# Side-chain swaps in a nanobody against a DUF1330 domain-containing protein

The target is a DUF1330 domain-containing protein from Zhongshania.

Target sequence: MPVYLLGQLQVKNWGWYKQYQEVTEALVKKHDGRYLVKSAQVDQLEGGSTPPSAVVVIEFPSVEHAQQWYQDPDYQPMIELRKISDVDTELLLVSGVSS

Starting nanobody, numbered sequentially along the chain: EVQLVESGGGLVQPGGSLRLSCAASGRTSSTLFMGWFRQAPGKGRELVASIFMENGITYYPDSVEGRFTISRDNAKRMVYLQMNSLRAEDTAVYYCAARRISESGDLVAYWGQGTQVTVSS

Folding the sequences together gives this model.
């Protein structure tokens, strides 16, 4: 049953992003994931908080695939890159609707 | 296409220091980051340091932060791991690692043959 990684990022400085994007996309592919959404164009329809600068939605075939992606040793430096670049990040893993 | 050769391993007493070296050759211009992994007997490989080749930003897990330092010399295609305040639990085979992105967007992994580090009194 597919699962979905929902990511919301608040980006103050984009200089880190090219390296992050290249490695992270390759790791998503390695773990059989695919991007459904990767966008910096976010239209806020409701809410009082500042909307995220960027949103990603990644589909994985299973929770195990998504967890293996997140735990990949090559992803750990990308997590650190986000932290030292002062990027506020929310990553959530959620199930899709039942078939 | 990328060959990695480690050197500098050996036997050292607790509290001692070692410096590991990794020579990279071949098609190294597209390498995004390099690093060091280690594997103790009966354990999986764990990342202990990495460095982005373009901007020099480093990563260390908590187990080695403050004790290990990765550095590089782009002109010589060398990466170094300075290991200080060594402990018995640092005993492992240390592998140099490199990663690049292929033209098709695949992450390509390269490994050296490994060098043994033994910390023992």
């Amino acid at each position: 049953m597919p699962v979905y990684l929902l990511g919301q990022l608040q980006v103050k400085n984009w200089g880190w992003y090219k390296q992050y994007q290249e490695v992270t996309e390759a790791l998503v592919k390695k773990h059989d994931g695919r991007y459904l959404v990767k966008s910096a164009q976010v239209d806020q329809l409701e809410g009082g908080s500042t909307p995220p600068s960027a949103v990603v939605v990644i589909e994985f075939p299973s929770v195990e695939h998504a967890q293996q992606w997140y735990q990949d040793p090559d992803y750990q430096p990308m997590i650190e890159l986000r932290k030292i670049s002062d990027v506020d990040t929310e990553l959530l893993l959620v199930s899709g609707v039942s078939s | 296409e990328v060959q990695l050769v480690e050197s500098g391993g050996g036997l050292v007493q607790p509290g001692g220091s070692l410096r590991l070296s990794c020579a990279a050759s071949g098609r190294t211009s597209s390498t995004l980051f390099m690093g060091w992994f280690r594997q103790a007997p009966g354990k999986g490989r764990e990342l202990v340091a990495s460095i982005f080749m373009e901007n020099g930003i480093t990563y260390y897990p908590d187990s080695v932060e403050g004790r290990f330092t990765i550095s590089r010399d782009n002109a010589k295609r060398m990466v170094y791991l300075q290991m200080n305040s060594l402990r018995a639990e640092d005993t492992a085979v240390y592998y140099c690692a490199a990663r690049r992105i292929s033209e098709s967007g695949d992450l390509v992994a390269y490994w050296g043959q490994g060098t043994q580090v033994t910390v023992s009194s």

All structures and binding outcomes here are predicted from models of the complex, not measured.

## CDR3 and CDR2 around target residues 73 to 81

The first round swaps L to I at position 107 in the binder's CDR3, where leucine rests against the target's L27 and D74. Predicted binding is essentially unchanged, so the starting design remains the incumbent, the best design so far. Isoleucine keeps both partners and also reaches K30. The site appears to accept either shape of aliphatic side chain.

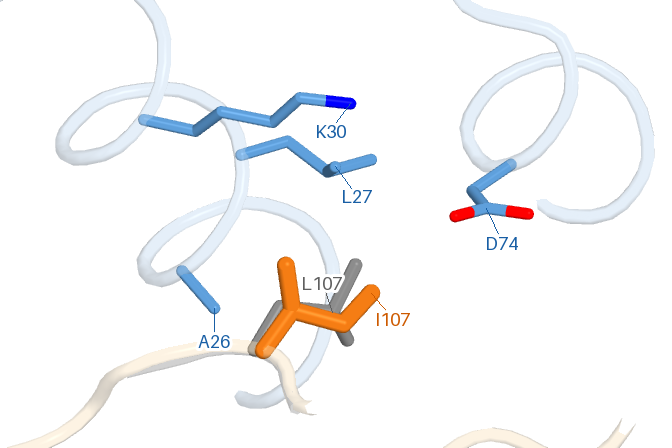
L to I at position 107 beside target A26, L27, K30 and D74, with the old side chain gray, the new one orange and target residues blue. Each close-up shows one of several predicted models, with close polar atoms joined by dashes; the text counts only contacts that most of the models share.

Round 2 swaps Y to W at position 59 in CDR2, whose tyrosine lies along the target's Q76, P77 and E80. The variant is a better predicted binder and becomes the incumbent. Tryptophan sits against P73 and Q76, and the surrounding interface shifts. Binder L32 and E54 now meet target Q19 and binder F33 meets P77, while binder F37 leaves P73 and binder N55 loses its hydrogen bond to Q19. The gain may come from this resettling as much as from the larger ring.

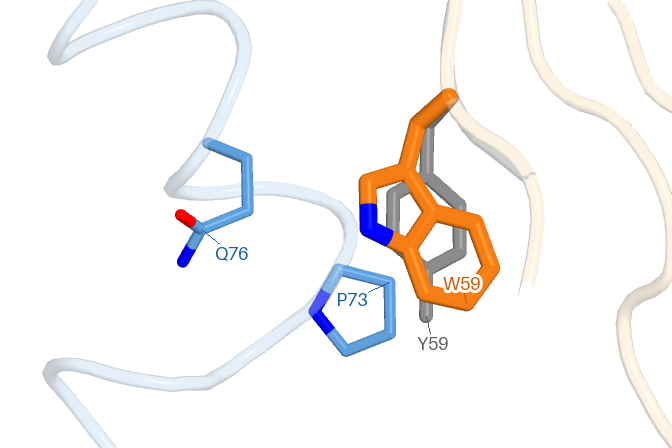
Y to W at position 59 with target P73 and Q76, the old binder superposed on the new pose.

Round 3 swaps F to L at position 52, also in CDR2, replacing a ring that touches target Q19 and M78. The model rates this variant less likely to bind, and phenylalanine stays. Leucine contacts M78 and L81 but not Q19, and binder L32 and E54 lose their contacts with Q19 too. A flat, nonpolar ring probably bridges Q19 and M78 better than a shorter, branched chain.

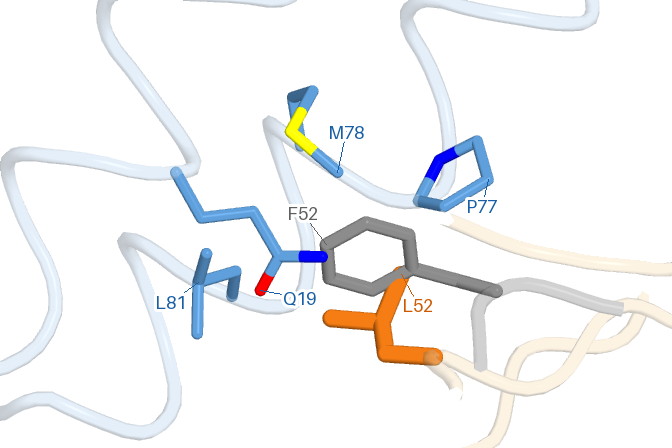
F to L at position 52 among target Q19, P77, M78 and L81.

## CDR1 and CDR2 near the target's Q19

In CDR1, binder L32 leans on target Q19, and round 4 swaps L to I at position 32. The result scores below the incumbent. Isoleucine only grazes the target's E22 and V23, while binder E54 slips from Q19 and binder F33 and I57 from P77. Branching next to the backbone may deny it the reach that leucine has.

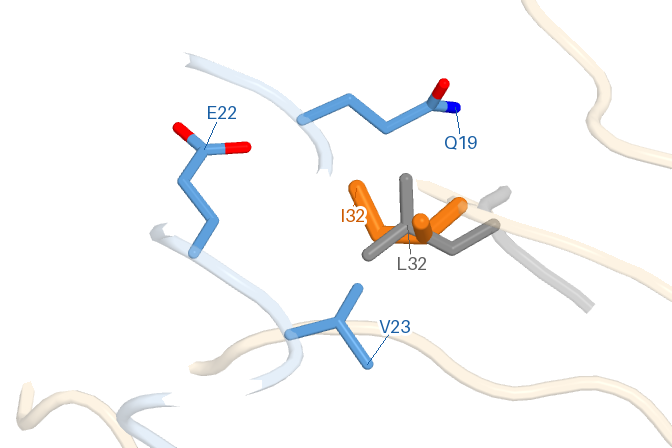
L to I at position 32 near target Q19, E22 and V23.

Round 5 swaps N to D at position 55 in CDR2, where asparagine makes only glancing contact with target L81 and I84. Predicted binding is reduced, and the swap is dropped. Aspartate just brushes Q19 and finds no salt bridge. A carboxylate is costly to strip of water, and this largely nonpolar patch probably offers nothing in return.

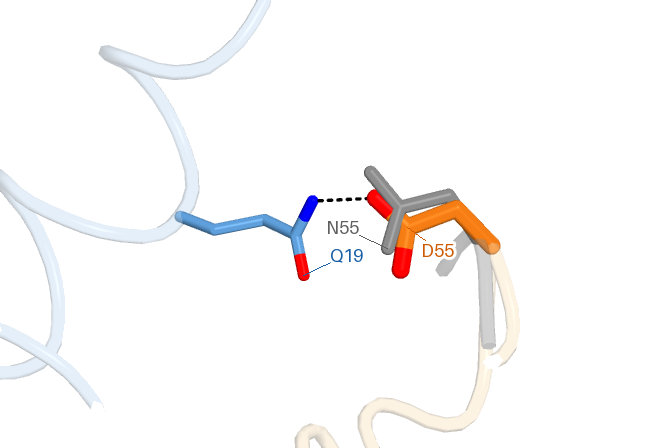
N to D at position 55 with target Q19, the old binder overlaid on the new pose.

Round 6 swaps L to F at position 32, again replacing the leucine that meets target Q19. This design is a much poorer predicted binder. The new ring settles on target V23, while its binder neighbour F33 loses both V23 and D74, and binder E54 leaves Q19. The added bulk seems to displace F33. Both replacements at position 32 give up Q19, and leucine is retained.

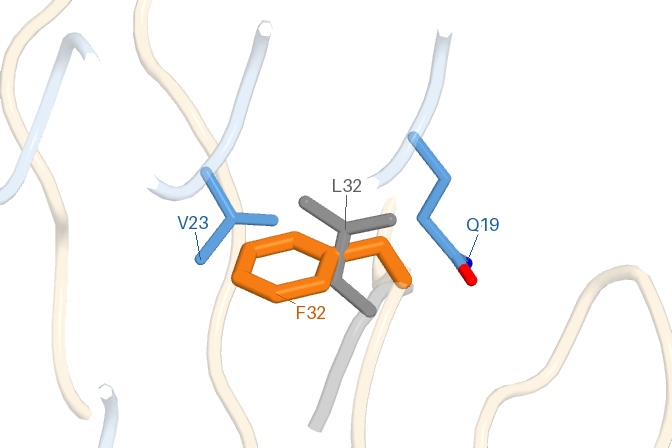
L to F at position 32 beside target Q19 and V23.

Round 7 swaps N to Y at position 55, replacing the asparagine at the fringe of target L81 and I84. By the model, the variant is far more likely to bind, and it takes over as the incumbent. Tyrosine lies against target W16 and L81, and binder F52 gains L81 as well. A large, neutral ring can cover these aromatic and aliphatic side chains, which plausibly outweighs the loss of binder F33's contact with D74 and binder E54's hydrogen bond to Q19.

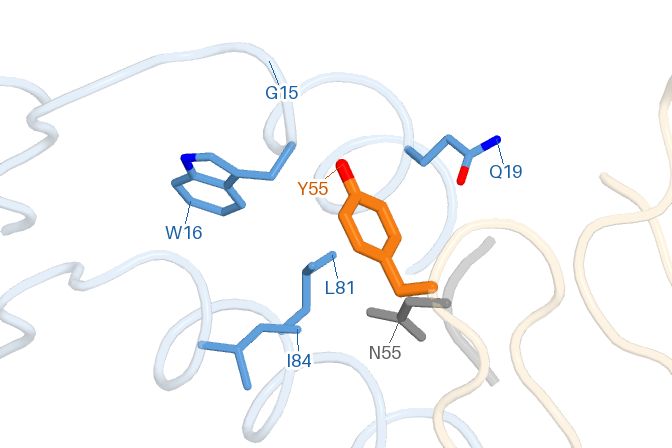
N to Y at position 55 among target G15, W16, Q19, L81 and I84.

## Positions 59 and 107, beside the target's P73 and D74

With Y55 in place, round 8 swaps W to Y at position 59, where tryptophan touches target P73 and Q76. The two designs score about level, so tryptophan is kept. Tyrosine now contacts the same residues. The advantage seen in round 2 therefore appears to depend on context, and in this background either ring serves.

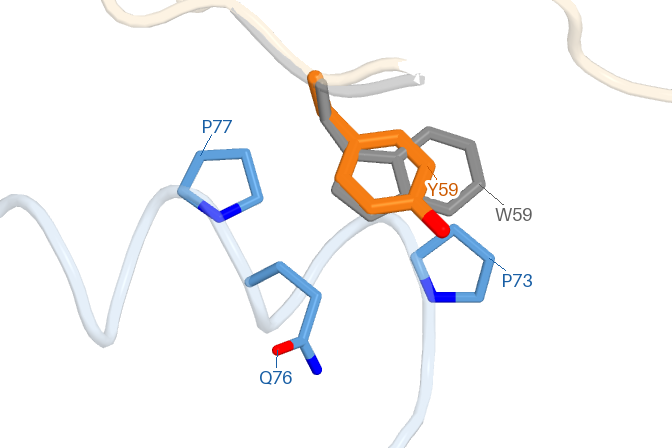
W to Y at position 59 beside target P73, Q76 and P77.

Round 9 swaps L to Y at position 107, whose leucine touches target D74 in the incumbent. The variant scores below it and is set aside. Tyrosine spreads over A26, L27 and D74 and forms a hydrogen bond with D74, and binder I101 gains V23 and A26. These additions do not explain the decline. Binder F52 does lose target L81, so extra bulk in CDR3 may disturb the fit of CDR2.

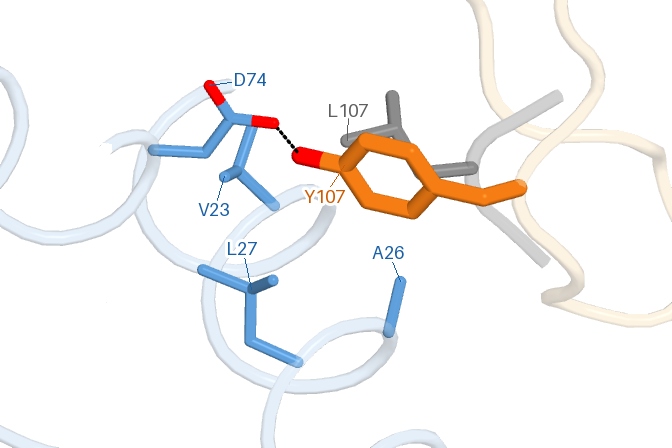
L to Y at position 107 with target V23, A26, L27 and D74.

## The CDR2 face and CDR3's contact with D74

Round 10 swaps Y to H at position 55, where tyrosine spans target W16 and L81. The histidine variant is a poorer predicted binder, and tyrosine stays. Histidine touches L81 and I84 but misses W16. Its smaller, more polar ring apparently cannot cover the same surface, which suggests that reaching W16 is part of tyrosine's value.

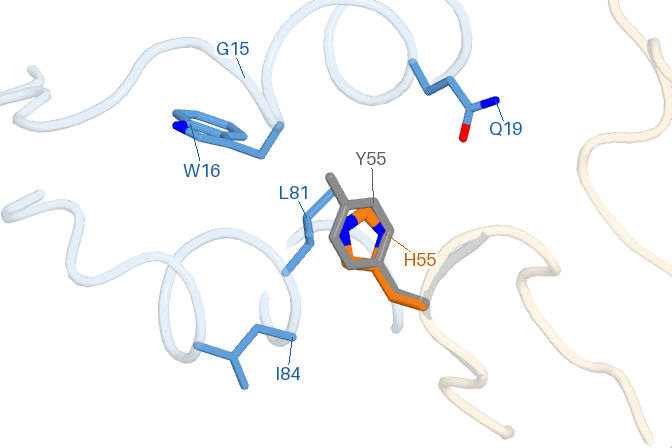
Y to H at position 55 among target G15, W16, Q19, L81 and I84.

Binder F52 now contacts target Q19, M78 and L81, and round 11 swaps F to Y at position 52. Predicted binding falls, leaving the incumbent in place. Tyrosine keeps those partners, adds P77 and forms a hydrogen bond with Q19, but binder E54 loses Q19 and binder I101 loses E22. The hydroxyl may be awkward to bury here, or may push neighbouring loops away. Together with the leucine result, this points to an unsubstituted ring as the closest fit.

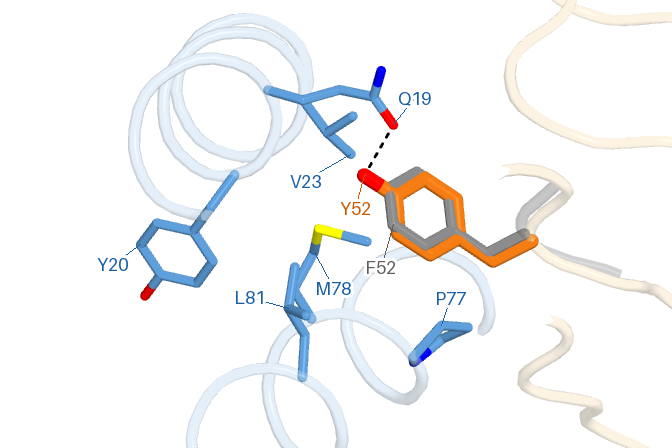
F to Y at position 52 surrounded by target Q19, Y20, V23, P77, M78 and L81.

Round 12 swaps R to Y at position 99 in CDR3, where arginine forms a salt bridge with target D74. The variant scores far below the incumbent and is discarded. The model cannot place it on the target with confidence, so no new contacts can be described. Tyrosine has no positive charge to offer D74, and loss of that pairing is a likely cause.

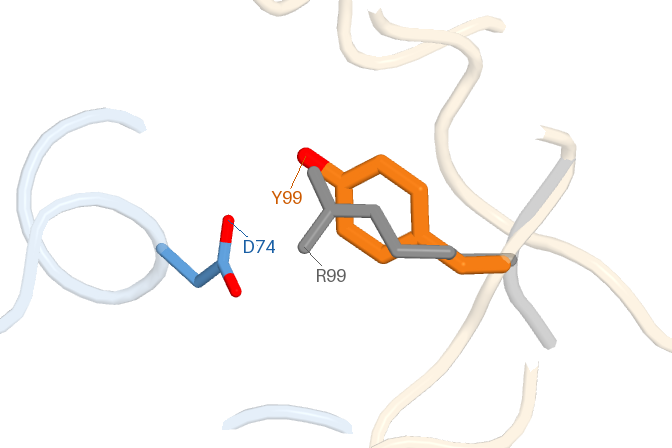
R to Y at position 99 with target D74, the variant superposed on the earlier design's pose.

Round 13 swaps I to Q at position 57 in CDR2, where isoleucine lies across target P77, E80 and L81. This design is less likely to bind, by the model, and isoleucine remains. Glutamine touches the same residues, and binder Y55 even gains a hydrogen bond to the backbone of target G15, although binder I101 loses E22. The difference is probably chemical, since a polar amide complements proline and leucine less well than a hydrocarbon does.

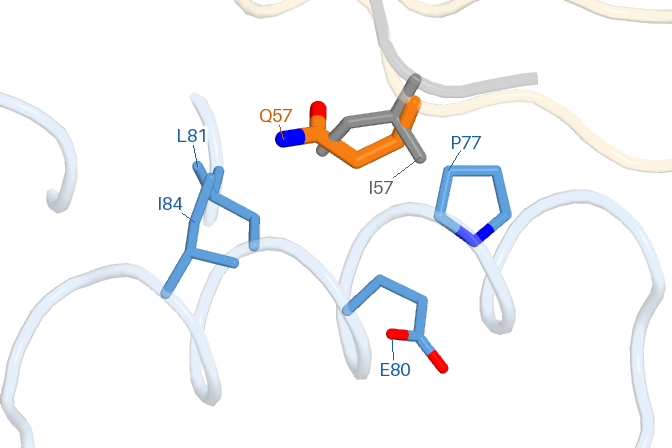
I to Q at position 57 beside target P77, E80, L81 and I84.

## CDR3 and position 55 of CDR2

Round 14 swaps R to N at position 99, again replacing the salt-bridge partner of target D74. Predicted binding is greatly reduced, and arginine is retained. Once more the model finds no reliable arrangement of the complex. A bulky ring and a small amide fare alike here, which suggests that the site needs arginine's charge, its reach, or both.

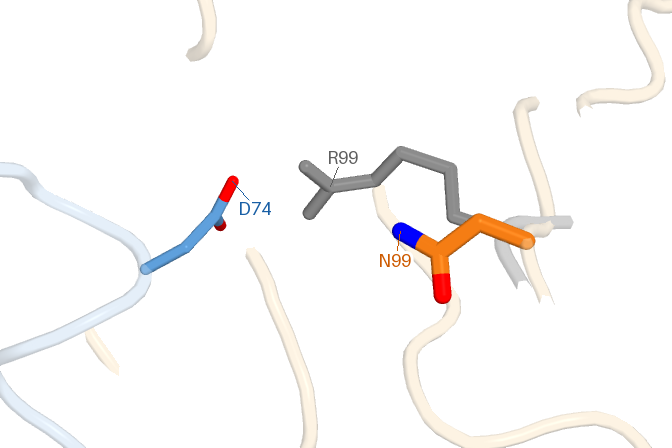
R to N at position 99 with target D74, the variant overlaid on the earlier design's pose.

Binder S104, in CDR3, makes a backbone hydrogen bond to target K29, and round 15 swaps S to W at position 104. Predicted binding is about the same, and serine stays. Tryptophan preserves the bond and adds no contact. Because the main chain makes this interaction, the side chain seems to matter little.

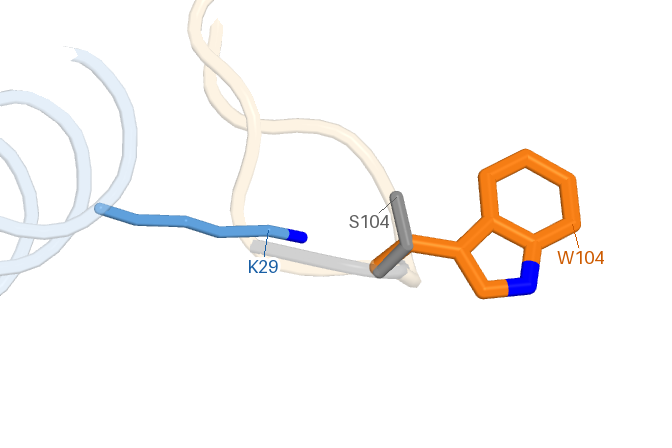
S to W at position 104 next to target K29.

Round 16 swaps Y to R at position 55, removing the ring that covers target W16 and L81. The variant is a far poorer predicted binder and is not carried forward. The nanobody adopts a different pose, in which arginine has no lasting contact with the target. As with aspartate, a charged group seems ill suited to this hydrophobic patch.

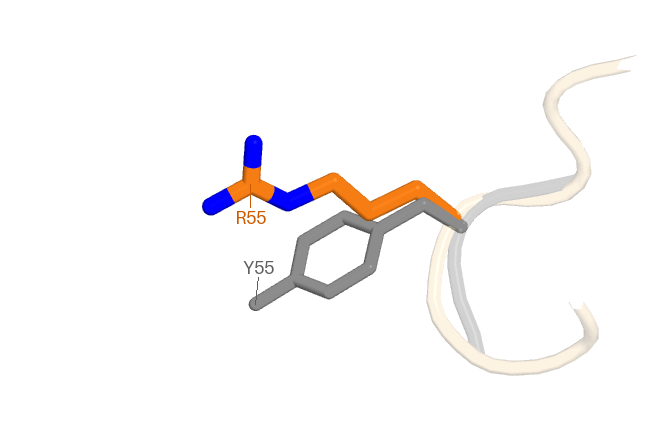
Y to R at position 55, with the old binder superposed on the new pose and no target residue close enough to be drawn.

Round 17 swaps L to K at position 107, replacing the leucine beside target D74. It scores below the incumbent, so leucine is kept. Lysine touches L27 and forms a salt bridge with D74, but it also comes close to the target's positively charged K30. Repulsion may offset the new pairing, especially as binder R99 already supplies D74 with a countercharge.

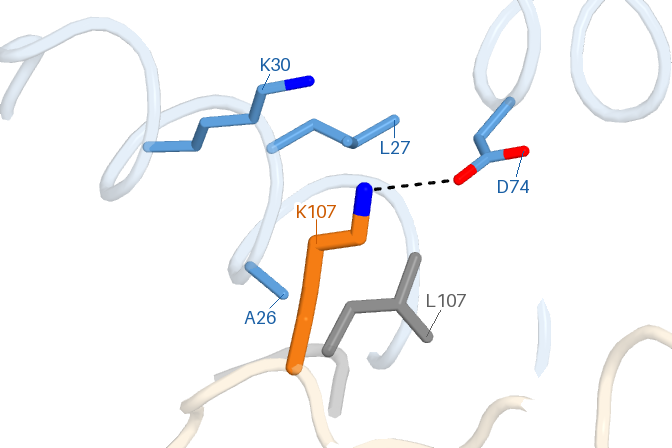
L to K at position 107 among target A26, L27, K30 and D74.

## The interface as a whole

The best design is the incumbent from round 7, which carries Y to W at position 59 and N to Y at position 55. It is a far better predicted binder than the starting nanobody, and its interface is modelled with confidence.

Final sequence: EVQLVESGGGLVQPGGSLRLSCAASGRTSSTLFMGWFRQAPGKGRELVASIFMEYGITWYPDSVEGRFTISRDNAKRMVYLQMNSLRAEDTAVYYCAARRISESGDLVAYWGQGTQVTVSS

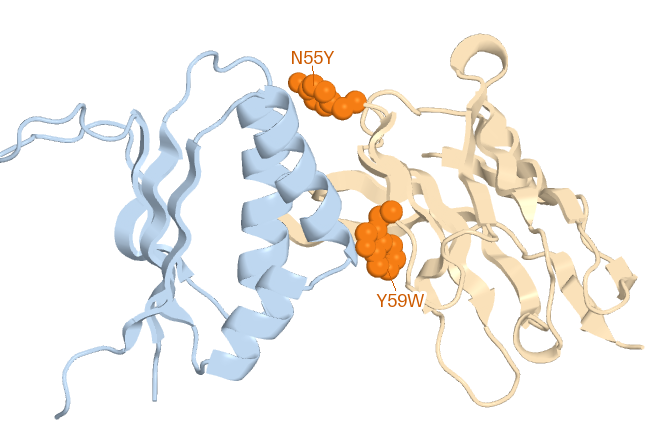
The whole final complex, with the target pale blue, the binder pale orange and the side chains that differ from the start as orange spheres.

On this mostly helical site, the predictions favor an aromatic and aliphatic CDR2. Binder Y55 supplies a large, neutral ring for target W16 and L81, F52 a plain ring for Q19, M78 and L81, and I57 a hydrocarbon chain for P77, E80 and L81. With Y55 present, position 59 accepts tryptophan or tyrosine against P73 and Q76. In CDR1, leucine at position 32 reaches target Q19 while leaving binder F33 on V23 and P77.

In CDR3, the predictions strongly favor keeping R99 paired with target D74. Target K29 is met by the backbone of position 104, which tolerates serine or tryptophan, and by a salt bridge from binder D106, which no round tests. Position 107 does best with leucine or isoleucine.

The swaps to avoid, by the model, are those that remove R99, put a charge or a smaller polar residue at position 55, shrink or hydroxylate F52, make position 57 polar, change the branching or bulk of L32, or place tyrosine or lysine at position 107. Added hydrogen bonds and salt bridges do not rescue these swaps. The largest predicted gain comes from covering a hydrophobic patch of the target with a well-matched ring.